Interviewer: A lysine stands amid the leucines and isoleucines of this site, on a helical face of a DUF5082 domain-containing protein from Streptococcus. That protein is our target, and the binder is a helical minibinder of 89 residues.

The target sequence is: MASYEKLRALSQALYNATAEVTRLGGEISKLKAIHKKLKNKSTAIDYVVTLSENIAGEKYDDEKEQEKKDLDSLRQIILKKKREILSLLNTKIQNLEADLETAKDVESNARDALNTALAS

The starting binder is: SSEELYEANEDFKEKVESFVEKVKKLDKSDKEAVEELKSEFKELLEIAKELDKKVDEEDDIDSLESVEAAAILLEAYEDLTEALIEILQ

A model of the two together, with the target as the first chain:
């Protein structure tokens, strides 16, 4: 049987490794939910395009021209920002998933070390 | 800081949600109310553009808070767009 101090250190290492796996899994889950929410709201772009076309049929009205400009501005902002955010989310998720794979290996090694020490 | 940006974008999203509730209650035959809401929309859009500049300046892809702040702002933009469509219909 390994010493009490060795067993305590190995148990703490396993606990810390498991906590890191849980933390990373939680972050990945949160980012995937945001990604899904943003991806599923893609119809806002379609609404802006359709409404802009309908407003354009009322040319020469200064008020309608300003409304078309506001909608066109919103469409450009939404399209640009959505591409940027989804790209950032994909990159961040990929990096966190790589970190999670590493953290799972650390947890597995810590579990094996503790089990070996308990069996000796 | 990304924490200040996150809080600013959350505060703005709350303002947009309040505006959306006003639009849901809008009587479109009340032309004065319609013009008041169009004016409020323009003010909110200017705020959104300023926040968008701040998000672009904090383009730190390693910061979870920056990504969350950008997502919150995009949701606010989408809510503003839906509200404007409702006002104009």
């Amino acid at each position: 049987m390994a010493s009490y101090e060795k067993l305590r250190a190995l148990s703490q290492a396993l606990y810390n490794a498991t906590a890191e796996v849980t933390r990373l899994g939680g972050e990945i889950s949160k980012l995937k939910a945001i990604h899904k929410k943003l991806k599923n709201k893609s119809t806002a772009i379609d609404y802006v395009v359709t409404l802009s076309e309908n407003i354009a049929g009322e040319k020469y009205d200064d008020e309608k021209e300003q409304e078309k400009k506001d909608l066109d501005s919103l469409r450009q902002i939404i399209l640009k920002k959505k591409r940027e955010i989804l790209s950032l989310l994909n990159t961040k998720i990929q990096n966190l998933e790589a970190d999670l794979e590493t953290a799972k290996d650390v947890e597995s090694n810590a579990r094996d070390a503790l089990n070996t020490a308990l069996a000796s | 800081s990304s924490e200040e940006l996150y809080e600013a974008n959350e505060d703005f999203k709350e303002k947009v949600e309040s505006f959306v509730e006003k639009v849901k209650k809008l009587d479109k035959s009340d032309k004065e109310a319609v013009e008041e809401l169009k004016s409020e929309f323009k003010e909110l859009l200017e705020i959104a553009k300023e926040l968008d500049k701040k998000v672009d300046e904090e383009d730190d892809i390693d910061s979870l808070e920056s990504v969350e702040a950008a997502a919150i702002l995009l949701e606010a933009y989408e809510d503003l767009t839906e509200a404007l469509i409702e006002i104009l219909q």

How does the binder meet that lysine?

Designer: It is target K81, and binder D52 and D56 form salt bridges with it from the second helix, while the third helix lies along the nonpolar residues nearby. All the structures and binding effects here come from computation, not measurement. Each variant is ranked against the parent, meaning the best design so far.

Interviewer: Take L to I at position 74. This third-helix leucine rests against target L38, I78, K81, K82 and I85. Is the variant worse at binding than the parent?

Designer: No, they are predicted to be comparable. Isoleucine keeps target L38, K81 and K82 but gives up I78 and I85. Elsewhere, binder V67 and Y77 gain packing while E68 and D79 lose salt bridges. These shifts may cancel, and the parent stays.

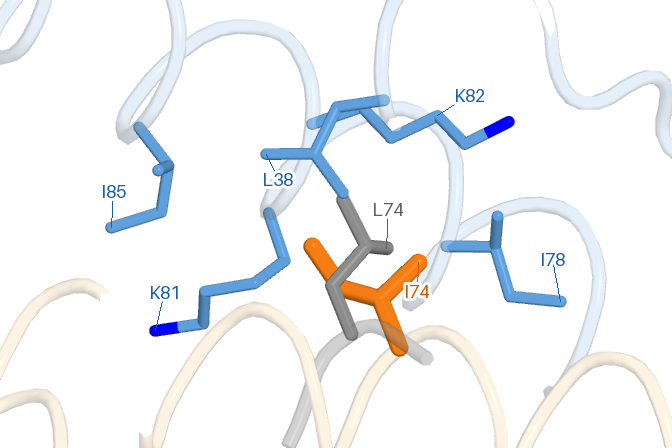
L to I at binder position 74, with the old side chain in gray, the new one in orange, and target L38, I78, K81, K82 and I85 in blue. Each close-up shows one of several predicted models, with close polar atoms joined by dashes; the text follows the consensus of the predictions, so the two can differ.

Interviewer: One turn along, binder Y77 lies against target L74 and I77. Following Y to G at position 77, how does binding compare?

Designer: It is computed to be about the same, so the substitution is not adopted. Glycine only grazes target L74 and I78, but binder L45, D52 and V55 pick up contacts along the second helix, which may make up for the missing ring.

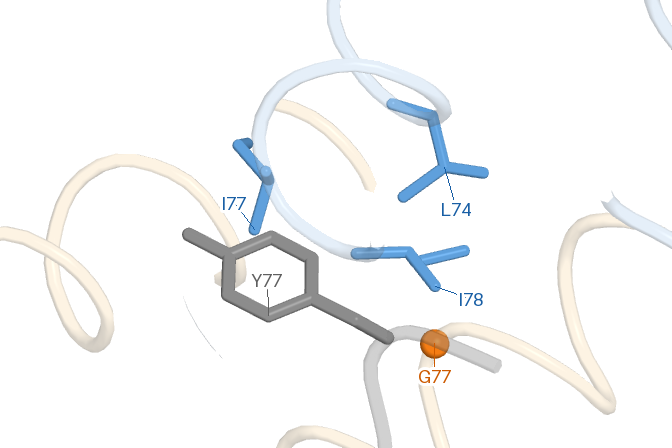
Y to G at binder position 77, with target L74, I77 and I78.

Interviewer: Binder D52 makes one of those salt bridges to target K81. With D to M at position 52, do we lose affinity?

Designer: No, predicted affinity is kept, though not improved. Methionine packs against K81 instead of pairing with its charge. Lysine has a long hydrocarbon stem, so a nonpolar contact can plausibly stand in for an ionic one. The parent keeps its aspartate.

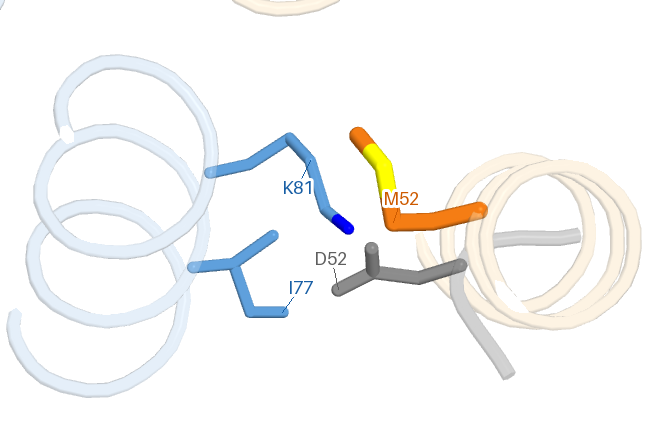
D to M at binder position 52, with target I77 and K81.

Interviewer: On the third helix, binder E68 pairs with target K30. If we swap E to R at position 68, does the binder hold on any differently?

Designer: Not really, in the model. The salt bridge goes, and arginine merely brushes target I34. That bridge also vanishes in the earlier variants without an apparent cost, so it probably contributes little.

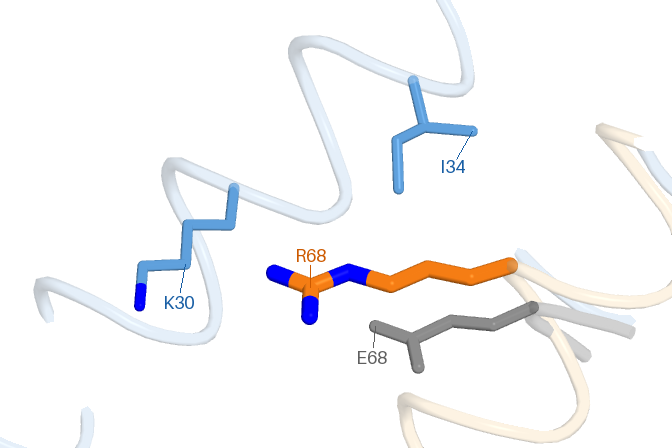
E to R at binder position 68, with target K30 and I34.

Interviewer: In the loop between these helices, binder D62 has a backbone hydrogen bond to target K92. Is the variant with D to E at position 62 a worse binder?

Designer: No, the prediction puts it level with the parent. Glutamate preserves both the hydrogen bond and the negative charge near the lysine, which likely explains why the extra length makes little difference.

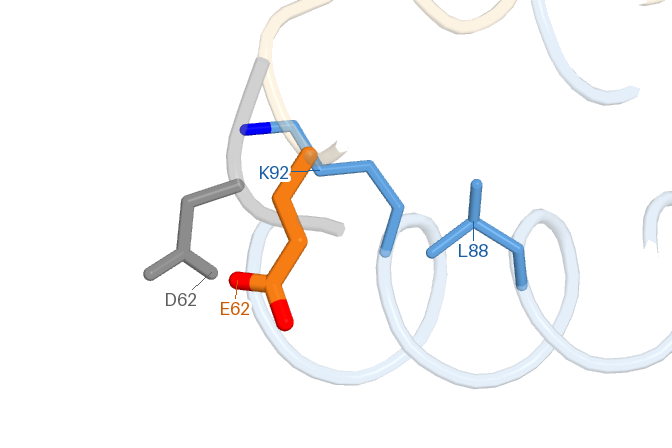
D to E at binder position 62, with target L88 and K92.

Interviewer: Binder K49, on the second helix, only just reaches target S73 and I77. After K to R at position 49, how does the variant compare?

Designer: It is expected to bind comparably. Arginine makes a hydrogen bond to target S73, while binder E68 loses its salt bridge. A polar contact that competes with water often brings little net benefit, which may be the case here.

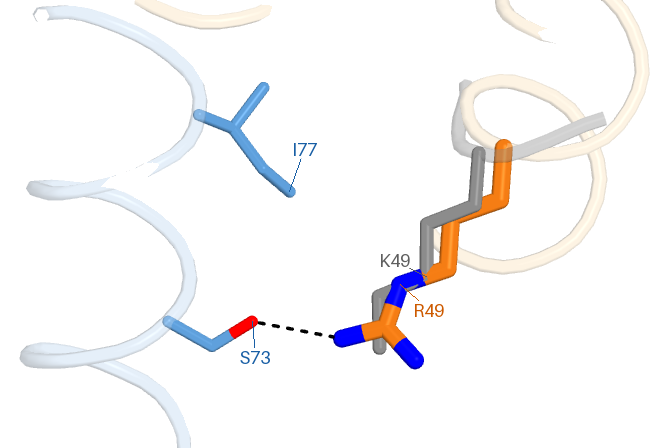
K to R at binder position 49, with target S73 and I77.

Interviewer: Binder T81 sits on the third helix against target I78. Does T to I at position 81 cost affinity?

Designer: Yes, predicted affinity falls. The variant cannot be placed reliably on the target, so there are no trustworthy contacts to explain the drop. A more hydrophobic residue beside a hydrophobic partner is no guarantee of improvement.

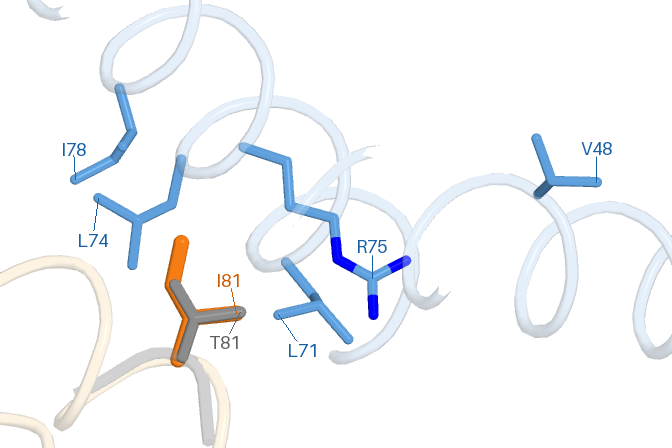
T to I at binder position 81, with target V48, L71, L74, R75 and I78.

Interviewer: Near the end of that helix, binder L88 leans on target E67. With L to D at position 88, does the binder's hold change?

Designer: Yes, it is predicted to weaken. The bound arrangement is again uncertain, so any reason is tentative, but aspartate removes nonpolar surface and would bring a negative charge close to the target glutamate.

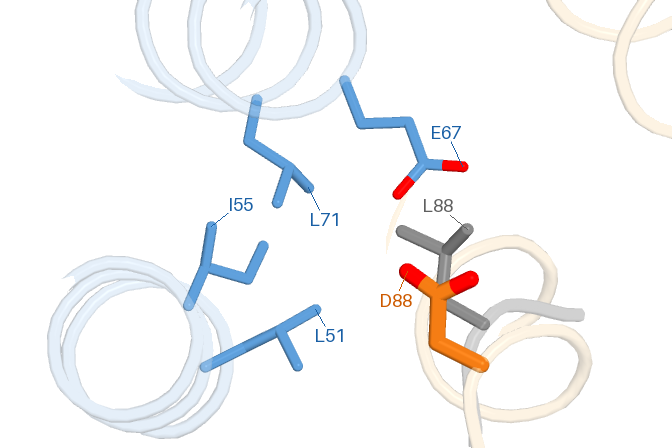
L to D at binder position 88, with target L51, I55, E67 and L71.

Interviewer: Binder D79, also on the third helix, forms a salt bridge with target K41. Is binding worse with D to N at position 79?

Designer: No, it is computed to be similar. The neutral asparagine has only faint contact with K41, and binder E68 loses its pairing with target K30 too. Neither bridge seems essential, and the starting design is still the parent.

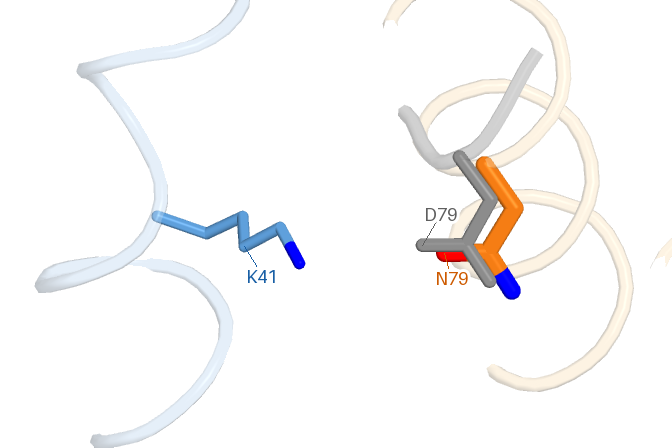
D to N at binder position 79, with target K41.

Interviewer: Return to binder T81 and its contact with target I78. Following T to W at position 81, how does the variant measure up?

Designer: Its predicted binding is about equal to the parent's. Tryptophan spreads across target I45, L71, L74, R75 and I78, yet that broader contact brings no advantage, so threonine stays. Since this large ring is tolerated, bulk alone is unlikely to explain the isoleucine result.

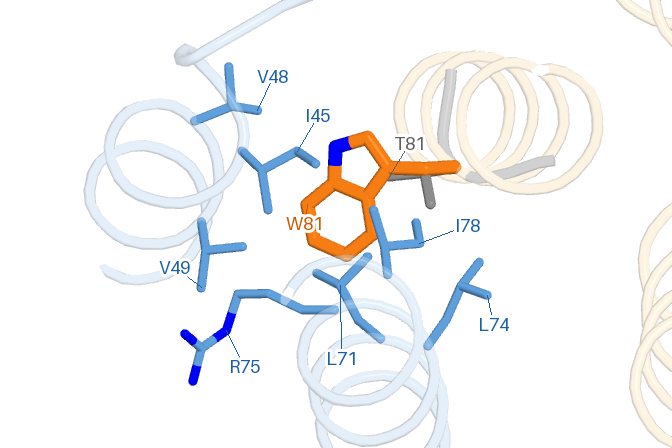
T to W at binder position 81, with target I45, L71, L74, R75 and I78 among the residues drawn.

Interviewer: Binder D59 sits in the loop and has no lasting contact with the target. If we make D to F at position 59, do we lose affinity?

Designer: No, we gain a great deal of predicted affinity, and this variant becomes the parent. The ring settles on target I85 and L88, and neighboring binder I61 now reaches target L89 and K92. Binder K42 also gains a salt bridge to target D70, though some contacts go, including the backbone hydrogen bond of binder D62. The likely benefit is that the loop now covers a nonpolar patch that aspartate suits poorly.

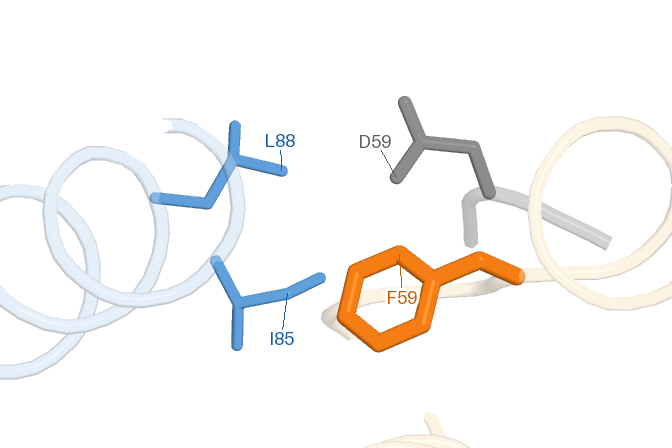
D to F at binder position 59, with the old binder laid onto the new pose beside target I85 and L88.

Interviewer: In this parent, binder D62 forms a salt bridge with target K92. If we swap D to R at position 62, does it hold on differently?

Designer: Yes, the modelled hold is far weaker. Arginine scarcely meets K92, and the loop's packing suffers: binder F59 loses target I85, and binder I61 loses target L89. Replacing attraction with repulsion probably unsettles the loop, which fits the earlier tolerance of glutamate.

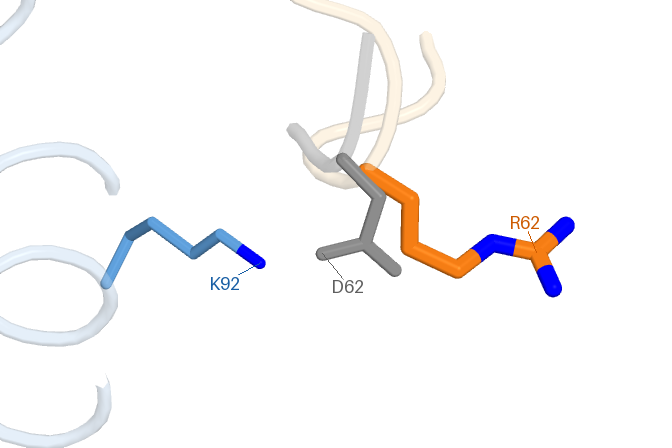
D to R at binder position 62, with target K92.

Interviewer: Binder F59 covers target I85 and L88. Is the variant with F to G at position 59 worse than the parent?

Designer: Yes, it is predicted to bind worse. Glycine makes no stable contact, and binder F41, K42 and L45 all lose touch with target D70, despite some gains on the third helix. This suggests that the ring itself matters, beyond the removal of aspartate's charge. Phenylalanine stays.

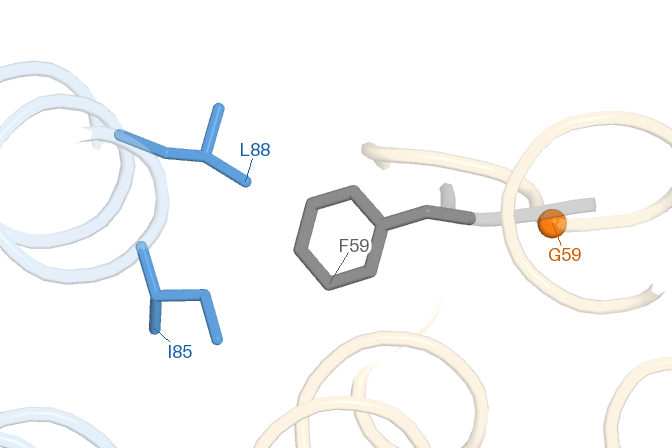
F to G at binder position 59, with target I85 and L88.

Interviewer: Binder Y77 now rests on target I77 and I78. Following Y to G at position 77 in this parent, how does binding compare?

Designer: It is predicted to be better, and the substitution is carried forward. Glycine again only skims target L74 and I78. Binder L74 gains target I78, while binder K42 loses its salt bridge. The same substitution is neutral in the starting design, so perhaps removing the ring helps the helix settle only once F59 anchors the loop. The contacts alone do not establish that.

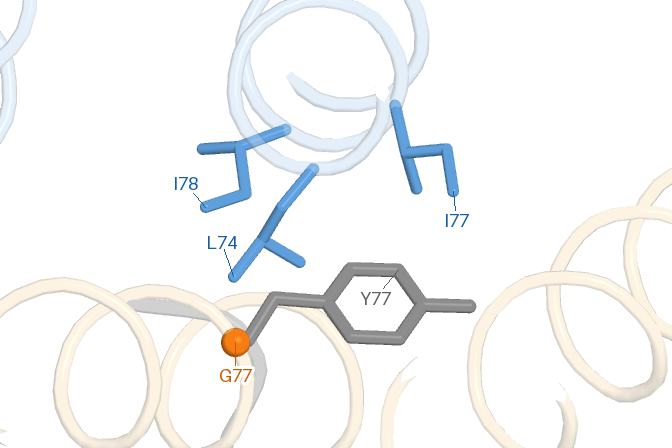
Y to G at binder position 77, with target L74, I77 and I78.

Interviewer: The binder's own I85, late in the third helix, makes glancing contact with target A44. Does I to V at position 85 lose affinity?

Designer: No, computed affinity holds steady. The smaller valine packs against target L71, so either branched nonpolar residue seems to serve. The parent keeps isoleucine.

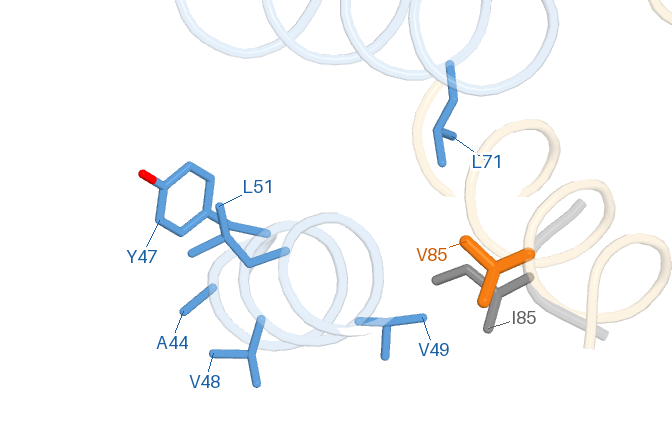
I to V at binder position 85, with target A44, Y47, V48, V49, L51 and L71.

Interviewer: Binder L74 currently touches target L38, I78, K81 and K82. If we swap L to I at position 74 now, is the hold any different?

Designer: Yes, the variant is predicted to hold on better, and it becomes the parent. Isoleucine trades target I78 for I85 and keeps the rest. Binder E75 gains packing on target L38 and K41, and binder T81 on target A44. This substitution is also neutral in the starting design, so its shape probably suits the helix as it sits with F59 and G77 present. Which of those enables the gain is unresolved.

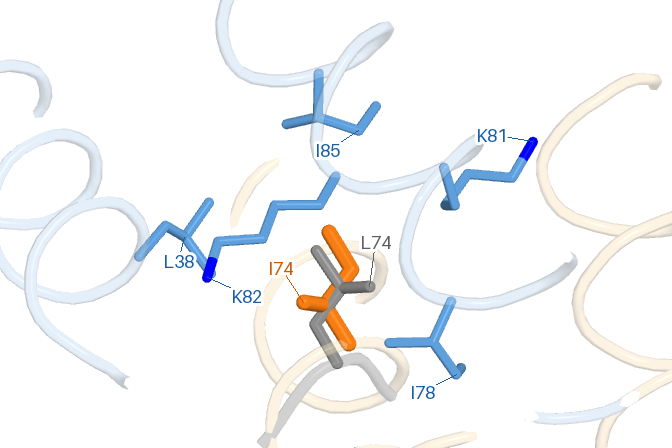
L to I at binder position 74, with target L38, I78, K81, K82 and I85.

Interviewer: Next door, binder E75 lies against target K37, L38 and K41, with a salt bridge to K37. Is binding worse with E to L at position 75?

Designer: No, the two are comparable in the prediction, and glutamate stays. Leucine touches the same residues without the salt bridge, while binder T81 loses target A44. Covering that surface may matter more here than carrying a charge.

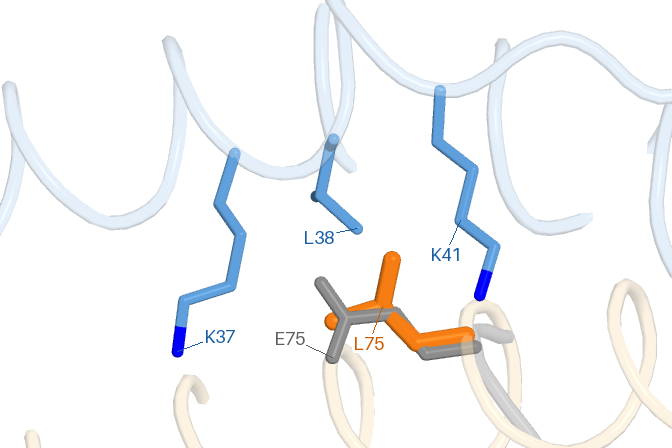
E to L at binder position 75, with target K37, L38 and K41.

Interviewer: Which design ranks highest overall?

Designer: The one combining D to F at position 59, Y to G at position 77 and L to I at position 74. It is predicted to bind far better than the start, and its interface is modelled with confidence.

Its sequence is: SSEELYEANEDFKEKVESFVEKVKKLDKSDKEAVEELKSEFKELLEIAKELDKKVDEEFDIDSLESVEAAAILIEAGEDLTEALIEILQ

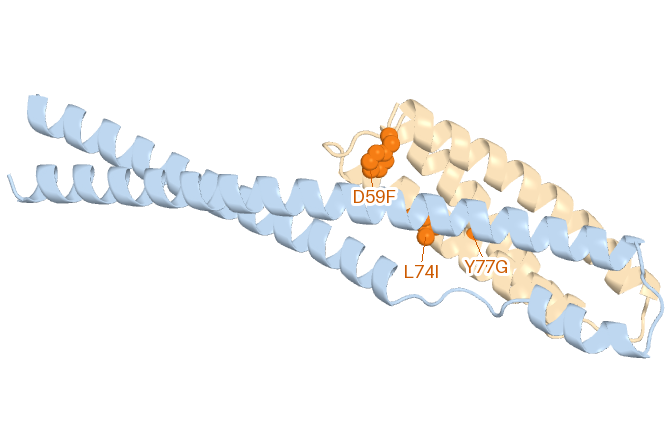
The whole final complex, with the target in pale blue, the binder in pale orange and the side chains that differ from the start as orange spheres.

Interviewer: So what does this target want from a binder?

Designer: The predictions chiefly favor a loop that covers the target's nonpolar patch at I85, L88 and L89, with phenylalanine at binder position 59, I61 beside it, and an acidic residue at 62 facing target K92. Given that loop, they favor glycine at binder position 77 and then isoleucine at 74, set among target L38, K81, K82 and I85. Binder F41 and L45 cover target L74, and binder D52 and D56 meet target K81, although methionine also serves at 52.

The salt bridges from binder positions 68, 75 and 79 each look dispensable, and extra contact from arginine at 49 or tryptophan at 81 brings no computed gain. The predictions argue against arginine at binder position 62, aspartate at 88, isoleucine at 81, and giving up the ring at 59.